Scientist: The target is endoribonuclease YbeY from Paenarthrobacter aurescens: MSIEVNNESGVVVDEAQLVTLSRFIFERLYIHPQAELSILLVDEPAMEKLHIELMDEPGATDVLSVPMDELTPGTPEKPTPQGMLGDIAICPQVAEVQARNAGHPTQDEMLLLTTHGILHLLGFDHAEPEEKEEMFGLQRELLSEFLGKDAPMETMQ

The starting minibinder is: SRRKILAKMNPKEKEDFRRAQKATYNFWRALMAQGLFSPARQEKSIMELFDEWLEREVPDPKDREIFKKYFKSFFN

Computed backbone of the complex, before any changes:
Amino acid sequence: MSIEVNNESGVVVDEAQLVTLSRFIFERLYIHPQAELSILLVDEPAMEKLHIELMDEPGATDVLSVPMDELTPGTPEKPTPQGMLGDIAICPQVAEVQARNAGHPTQDEMLLLTTHGILHLLGFDHAEPEEKEEMFGLQRELLSEFLGKDAPMETMQ
Amino acid sequence: SRRKILAKMNPKEKEDFRRAQKATYNFWRALMAQGLFSPARQEKSIMELFDEWLEREVPDPKDREIFKKYFKSFFN
């Protein structure tokens, strides 16, 4: 399968929904349907090790992305070619805390973090205000369409 | 961002950066396939594991240094 989820976190997550969301995003952004994506669900100690040793920041973070190919959203006339988007690592334990604080279910947070990670792999960023408005606007649009309701509030910085 | 970093590079630096990205991703995939917390891996830092991987997989010492230079820039 071109989209894989591997759960090493010890937390039960609706992994099939993450795959379905990812394919939905691929379709809406004109990404090749056979483009590859790997989602890894890790526990807090694993994410803490990654965050400290790769990013020089303390504690577990919610999501980490590792892009591979330089893929960007396509158009109907010129879809993104087949390739490897990269990997997304998500910590469901961190997602649970963030979801509780934001007042939505953990699974909604998992959908938020998956969408956020995919957009990062496609070259979006939110360091600048204009970039943030574009990225989070697209994130809300994709999620509200996927869910058939208003998207959950963003929890990432 | 990766795009902003690339925009400031000459063609040689862009090629080096892209080769470093591929090496980093290959290492990352090898690391994930072996388990992040296997007993052998828990005693070594990710950078020590990367150094060992580079010695095995990347013959040119100059390339090993280039890949180490950019390694952490690929994680968001």
């Amino acid at each position: 399968m071109s989209i894989e989820v591997n759960n090493e976190s010890g937390v039960v997550v609706d992994e099939a929904q993450l795959v379905t969301l990812s394919r939905f995003i691929f379709e809406r952004l004109y990404i090749h349907p056979q483009a590859e994506l790997s989602i890894l669900l890790v526990d807090e100690p694993a994410m803490e090790k990654l965050h400290i040793e790769l990013m020089d920041e303390p504690g577990a973070t919610d999501v980490l992305s590792v892009p591979m190919d330089e893929l960007t959203p396509g158009t109907p006339e010129k879809p993104t070619p087949q390739g490897m988007l990269g990997d997304i690592a998500i910590c469901p334990q961190v997602a649970e805390v963030q979801a509780r604080n934001a007042g939505h279910p953990t699974q909604d947070e998992m959908l938020l973090l998956t969408t956020h990670g995919i957009l990062h792999l496609l070259g979006f960023d939110h360091a600048e205000p204009e970039e943030k408005e574009e990225m989070f606007g697209l994130q809300r649009e994709l999620l509200s369409e996927f869910l058939g309701k208003d998207a959950p509030m963003e929890t990432m910085q | 961002s990766r795009r902003k970093i690339l925009a400031k590079m000459n063609p040689k630096e862009k090629e080096d950066f892209r080769r470093a990205q591929k090496a980093t991703y290959n290492f990352w995939r090898a690391l994930m396939a072996q388990g992040l917390f296997s007993p052998a891996r828990q005693e070594k830092s990710i950078m020590e594991l990367f150094d060992e991987w580079l010695e095995r997989e990347v013959p040119d010492p100059k390339d090993r240094e280039i890949f180490k230079k950019y390694f952490k820039s690929f994680f968001n």

Colleague: Every structure and binding outcome here is computed, and none is measured.

Scientist: What's the predicted effect of swapping the binder's glutamine 21 to tyrosine and asparagine 76 to aspartate?

Colleague: Negative, and strongly so. Tyr21 keeps the hydrogen bond to the target's Pro67 backbone, adds another to Met68 and rests against both. Asp76 keeps the backbone bond to target Ser65. However, binder Lys22, Tyr25 and Ile46 lose some packing. The bulky ring or the new charge may be responsible. The starting design remains the template, the best so far and the basis for the next swaps.

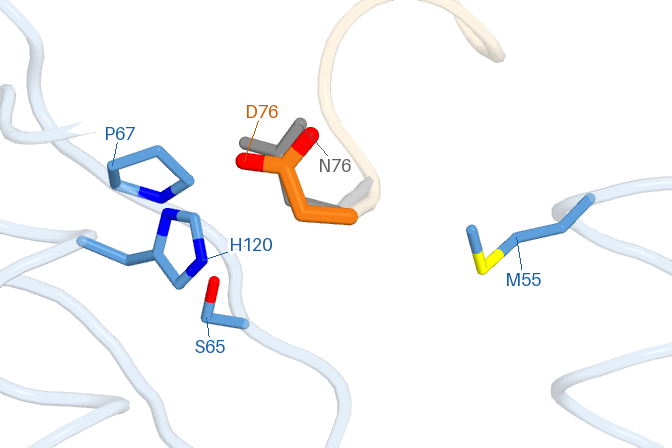
Asparagine 76 to aspartate near target Ser65 and Pro67, with the old side chain gray, the new one orange and target residues blue. The close-ups each come from a single predicted structure, whose polar contacts are dashed; a bond that most other predictions lack is treated as absent in the text.

Scientist: Is the design with arginine 2 to methionine and asparagine 76 to tryptophan better, worse or the same as the template?

Colleague: About the same in predicted binding. Binder position 2 shifts from target Pro67 to Glu70, while Trp76 settles against Pro67 and keeps the Ser65 bond. That bond joins backbone atoms, which probably explains why it survives such different side chains.

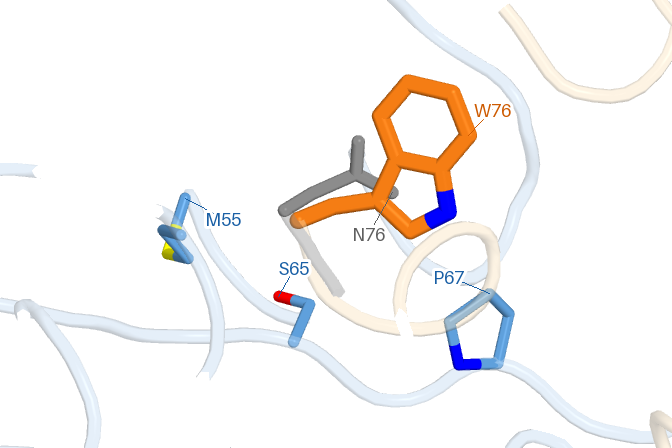
Asparagine 76 to tryptophan, beside target Met55, Ser65 and Pro67.

Scientist: Do arginine 2 to proline and arginine 18 to lysine make a poorer binder?

Colleague: No, an equivalent one is predicted. Pro2 only grazes target Pro67, but Lys18 preserves the positive charge and the salt bridge to target Glu70. Binder Arg3 also picks up contacts, perhaps compensating for its neighbor.

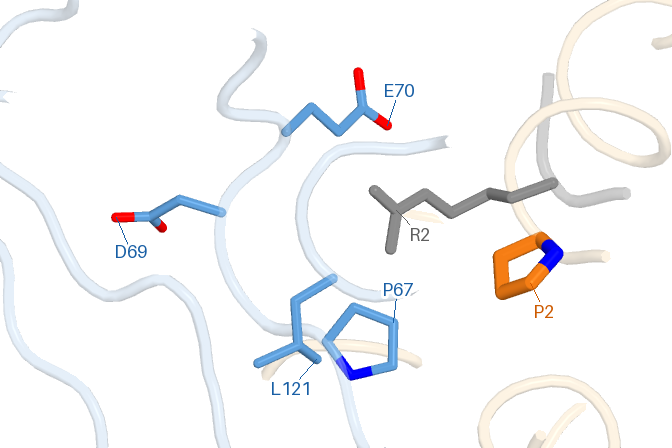
Arginine 2 to proline, with target Pro67, Asp69, Glu70 and Leu121.

Scientist: So if I swap phenylalanine 74 to methionine and asparagine 76 to threonine, does binding go down?

Colleague: No, it is predicted to hold steady. Position 74, in the binder's fifth helix, hardly reaches the target with either side chain, and Thr76 retains the backbone bond to target Ser65.

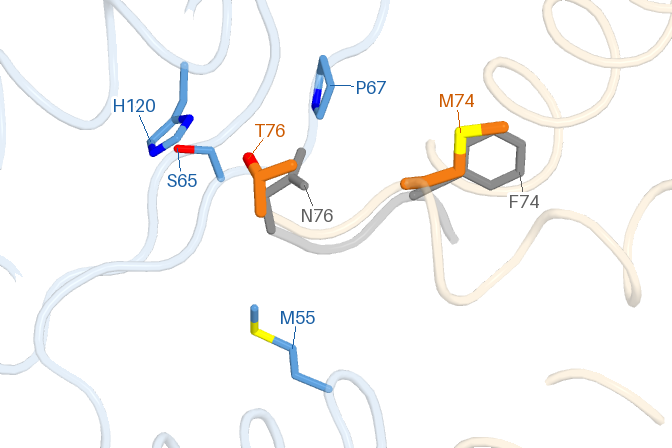
Asparagine 76 to threonine and phenylalanine 74 to methionine, near target Ser65 and Pro67.

Scientist: Is it true that serine 1 to asparagine and phenylalanine 71 to tryptophan leave binding unaffected?

Colleague: Yes, essentially, in the predictions. Asn1 stays against target Asp125 and adds a hydrogen bond to the Gly123 backbone. Trp71 covers target Leu54 as phenylalanine does, so the larger ring seems to offer nothing extra.

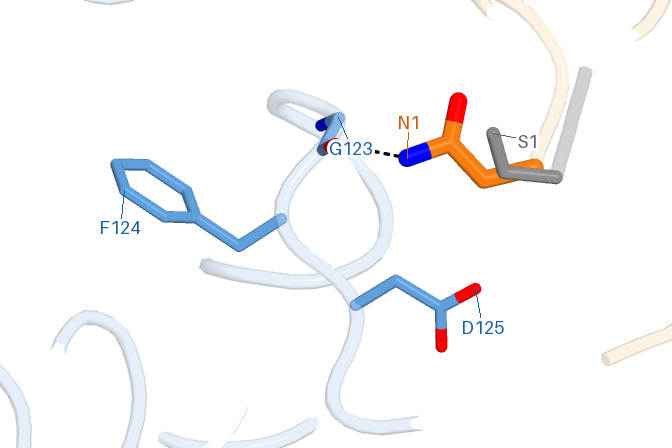
Serine 1 to asparagine, beside target Gly123, Phe124 and Asp125.

Scientist: What's the effect of glutamine 21 to leucine alone?

Colleague: Negative: predicted binding is weaker. Gln21, in the binder's second helix, hydrogen-bonds to the target's Pro67 backbone. Leucine lies against target Pro67 and Glu70, but its hydrocarbon side chain cannot make that bond. This spot appears to prefer a polar partner.

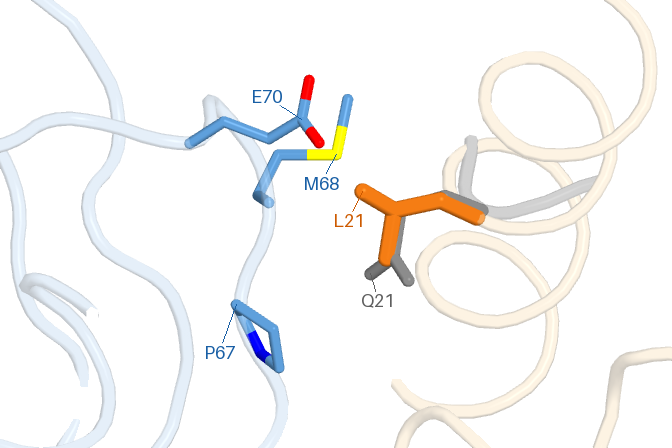
Glutamine 21 to leucine, with target Pro67, Met68 and Glu70.

Scientist: How does phenylalanine 74 to leucine with asparagine 76 to leucine compare with the template?

Colleague: Modelled binding is about the same. Leu74 remains peripheral, while Leu76 adds packing against target Ser65, Pro67 and His120. Elsewhere, binder Arg18 loses its salt bridge and Gln21 its hydrogen bond, so gains and losses may cancel.

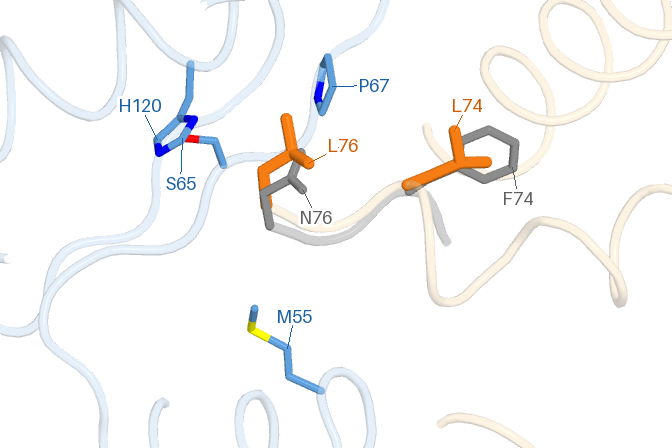
Asparagine 76 and phenylalanine 74 each to leucine, near target Ser65, Pro67 and His120.

Scientist: Is the design with tyrosine 25 to leucine and phenylalanine 75 to isoleucine a poorer binder?

Colleague: Yes, it is predicted to be far poorer. In the template, Tyr25 lies across target Met68, Met84, Gly86 and Asp87 and hydrogen-bonds to Asp87, while binder Phe75 covers target Leu54 and Val66. The variant cannot be placed reliably, so its contacts are unknown. Smaller aliphatic side chains probably fill these surfaces poorly, and leucine lacks the hydroxyl, but neither swap can be blamed individually.

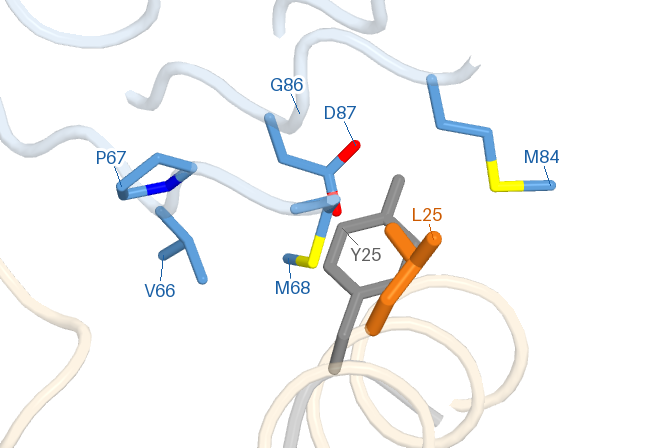
Tyrosine 25 to leucine, with target Met68, Met84, Gly86 and Asp87.

Scientist: If I introduce arginine 18 to lysine and asparagine 76 to leucine, does binding go down?

Colleague: No, predicted binding goes up slightly. Leu76 keeps the backbone bond and adds packing against target Ser65 and Pro67, whose ring suits a nonpolar neighbor. Lys18 has no lasting contact, and binder Arg2 takes over the salt bridge to target Glu70. Each swap also appears in a neutral design, so the small gain may depend on the pairing. This becomes the template.

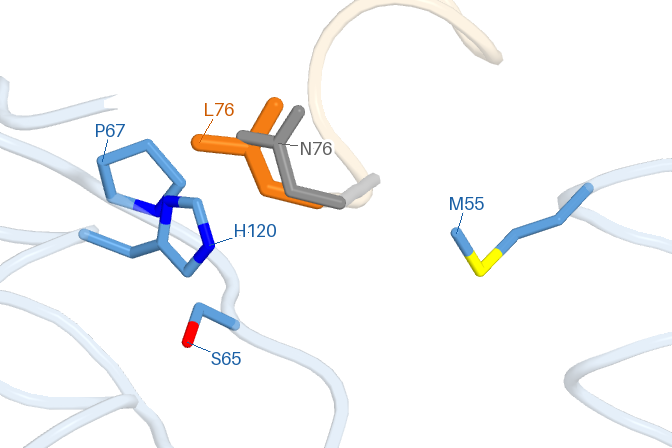
Asparagine 76 to leucine, with target Met55, Ser65, Pro67 and His120.

Scientist: Would leucine 36 to lysine and lysine 72 to tyrosine leave binding unaffected?

Colleague: Yes, little change is expected. Binder position 36 loses touch with target Val42. Tyr72 gives up the salt bridge to target Asp56 and the hydrogen bond to the Glu53 backbone, leaning on Leu54 instead. Nonpolar contact may offset the polar losses.

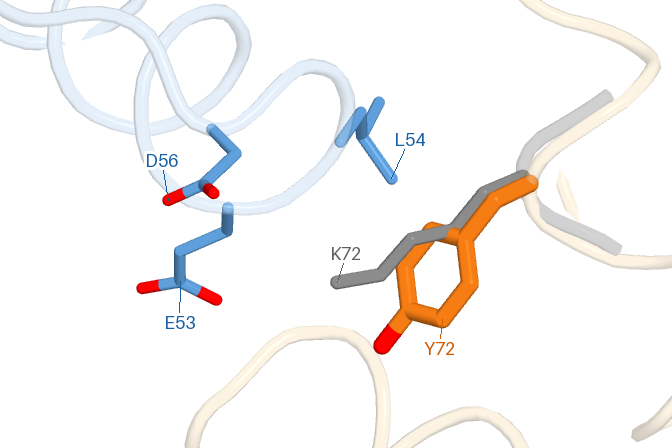
Lysine 72 to tyrosine, beside target Glu53, Leu54 and Asp56.

Scientist: What's the effect of phenylalanine 37 to tyrosine with leucine 76 back to asparagine?

Colleague: Neutral, as modelled. Tyr37 leaves the target's Ala46, Lys49 and Leu50 and only brushes Glu8. Asn76 trades leucine's packing for contacts that include a hydrogen bond to target His120. Leucine therefore looks dispensable, though the template keeps it.

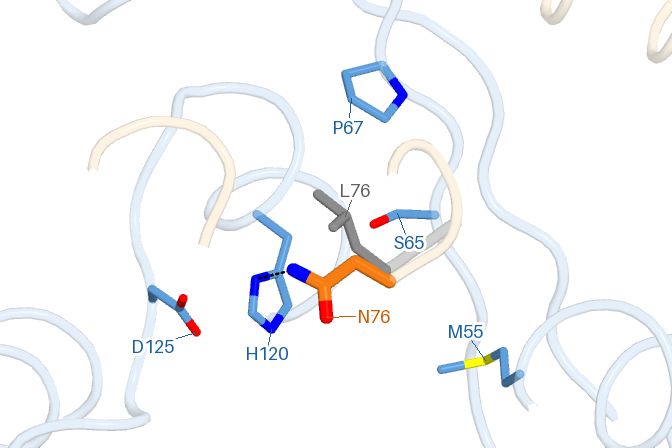
Leucine 76 to asparagine, near target Ser65, Pro67 and His120.

Scientist: Is leucine 36 to threonine with phenylalanine 37 to histidine better, worse or the same?

Colleague: About the same, by prediction. In this binder loop, Thr36 hydrogen-bonds to target Glu8 and His37 to target Asp43. In exchange, the leucine's contact with target Val42 and the phenylalanine's with Ala46, Lys49 and Leu50 disappear, apparently an even trade.

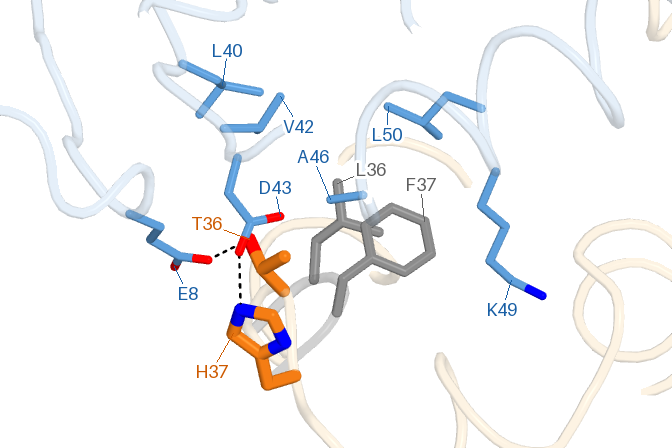
Leucine 36 to threonine and phenylalanine 37 to histidine, near target Glu8, Asp43 and Ala46.

Scientist: Does arginine 41 to phenylalanine make a poorer binder?

Colleague: No, a better one is predicted. Arg41, in the binder's third helix, has no stable partner on the target. Phe41 lies against Ala46, Lys49 and Leu50 on a target helix, and its backbone hydrogen-bonds to Lys49. Alanine, leucine and lysine's hydrocarbon stem offer a nonpolar bed for a ring. Binder Phe37 gives up that same patch, suggesting that position 41 serves it better. Phe41 joins the template.

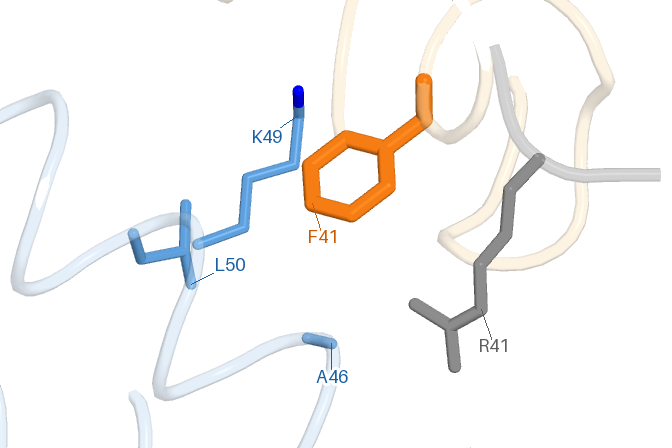
Arginine 41 to phenylalanine near target Ala46, Lys49 and Leu50, with the old binder laid onto the new pose.

Scientist: So if I swap phenylalanine 41 to glutamine, does binding go down?

Colleague: Yes, predicted binding drops. Gln41 scarcely meets target Lys49, losing both the packing and the backbone bond, and new contacts from binder Arg3 to target Glu70 don't make up for it. With arginine and glutamine both behind phenylalanine, this patch seems to favor a hydrophobic side chain.

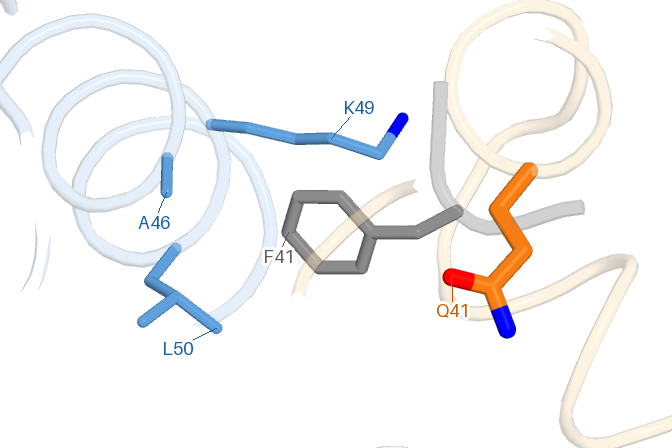
Phenylalanine 41 to glutamine, beside target Ala46, Lys49 and Leu50.

Scientist: Is it true that lysine 72 to histidine leaves binding unaffected?

Colleague: Yes, computed binding is essentially unchanged. His72 keeps the hydrogen bond to the target's Glu53 backbone and the contact with Leu54, but loses the Asp56 salt bridge. As the tyrosine design also suggests, that bridge probably contributes little.

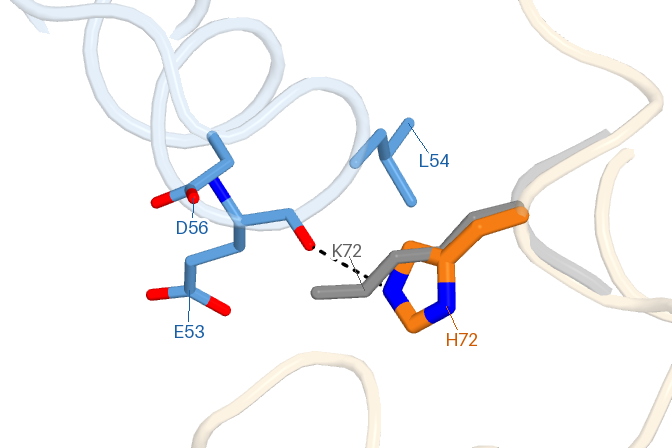
Lysine 72 to histidine, with target Glu53, Leu54 and Asp56.

Scientist: What's the effect of arginine 29 to lysine with leucine 36 to threonine?

Colleague: Positive: predicted binding improves. Lys29 keeps the salt bridge to target Asp87, packs against it and hydrogen-bonds to Ser38. Thr36 loses target Val42 but keeps Ala46 and the backbone bond to Glu8, adding a side-chain hydrogen bond to that glutamate. Better polar pairing may explain the gain, though neither swap is tested alone, and Thr36 also appears in a neutral design. Both enter the template.

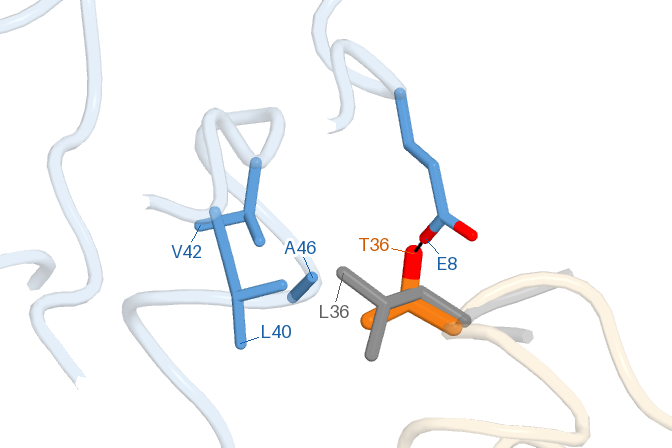
Leucine 36 to threonine, near target Glu8, Leu40, Val42 and Ala46.

Scientist: Is methionine 32 to tyrosine with phenylalanine 74 to tyrosine better, worse or the same?

Colleague: Worse, in the predictions. Tyr32 still meets target Leu40, and Tyr74 stays marginal, so their own contacts don't explain it. Binder Gln21, Tyr25 and Trp28 lose contacts with target Met68, Met84 and Leu40, respectively. A rigid ring replacing flexible methionine might unsettle that helix, but the swaps aren't separated.

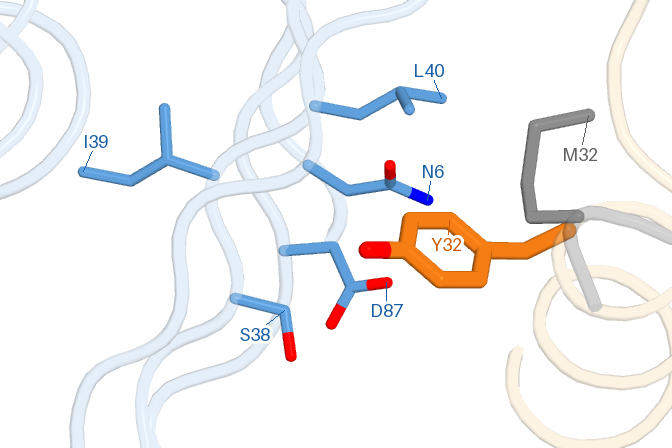
Methionine 32 to tyrosine, near target Ser38, Leu40 and Asp87.

Scientist: Which design is best overall?

Colleague: The one carrying arginine 18 to lysine, arginine 29 to lysine, leucine 36 to threonine, arginine 41 to phenylalanine and asparagine 76 to leucine. It is predicted to bind far better than the start, with a confidently modelled interface. Its sequence is: SRRKILAKMNPKEKEDFKRAQKATYNFWKALMAQGTFSPAFQEKSIMELFDEWLEREVPDPKDREIFKKYFKSFFL

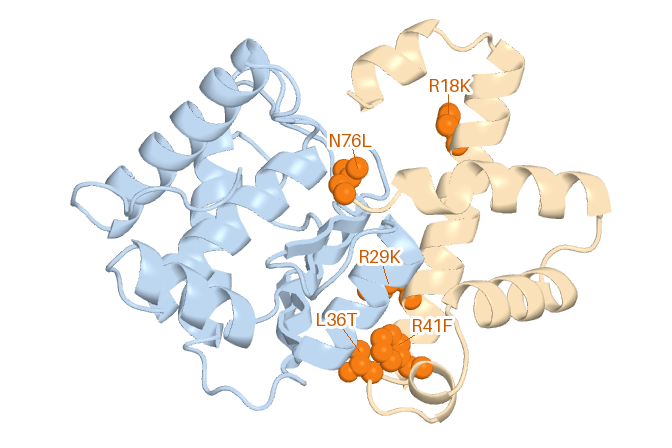
The final complex, with the target pale blue, the binder pale orange and side chains that differ from the start as orange spheres.

Scientist: What does this target want from a binder?

Colleague: The predictions favor aromatic rings on its nonpolar patches: most clearly binder Phe41 on target Ala46, Lys49 and Leu50, and, tested only together, Tyr25 on target Met68 and Met84 and Phe75 on target Leu54 and Val66. Binder Trp28 and Ile46 also pack broadly, though neither is varied.

Around these, they favor polar partners: glutamine at 21 for the target's Pro67 backbone and, as a pair, lysine at 29 for target Asp87 and Ser38 with threonine at 36 for target Glu8. Position 76 bonds through its backbone, with leucine at most a small help, and binder positions 1, 2, 18, 37, 71 and 72 tolerate the swaps tried.

They disfavor leucine at 21 and glutamine or arginine at 41, along with the binder combinations Leu25 with Ile75, Tyr21 with Asp76, and Tyr32 with Tyr74.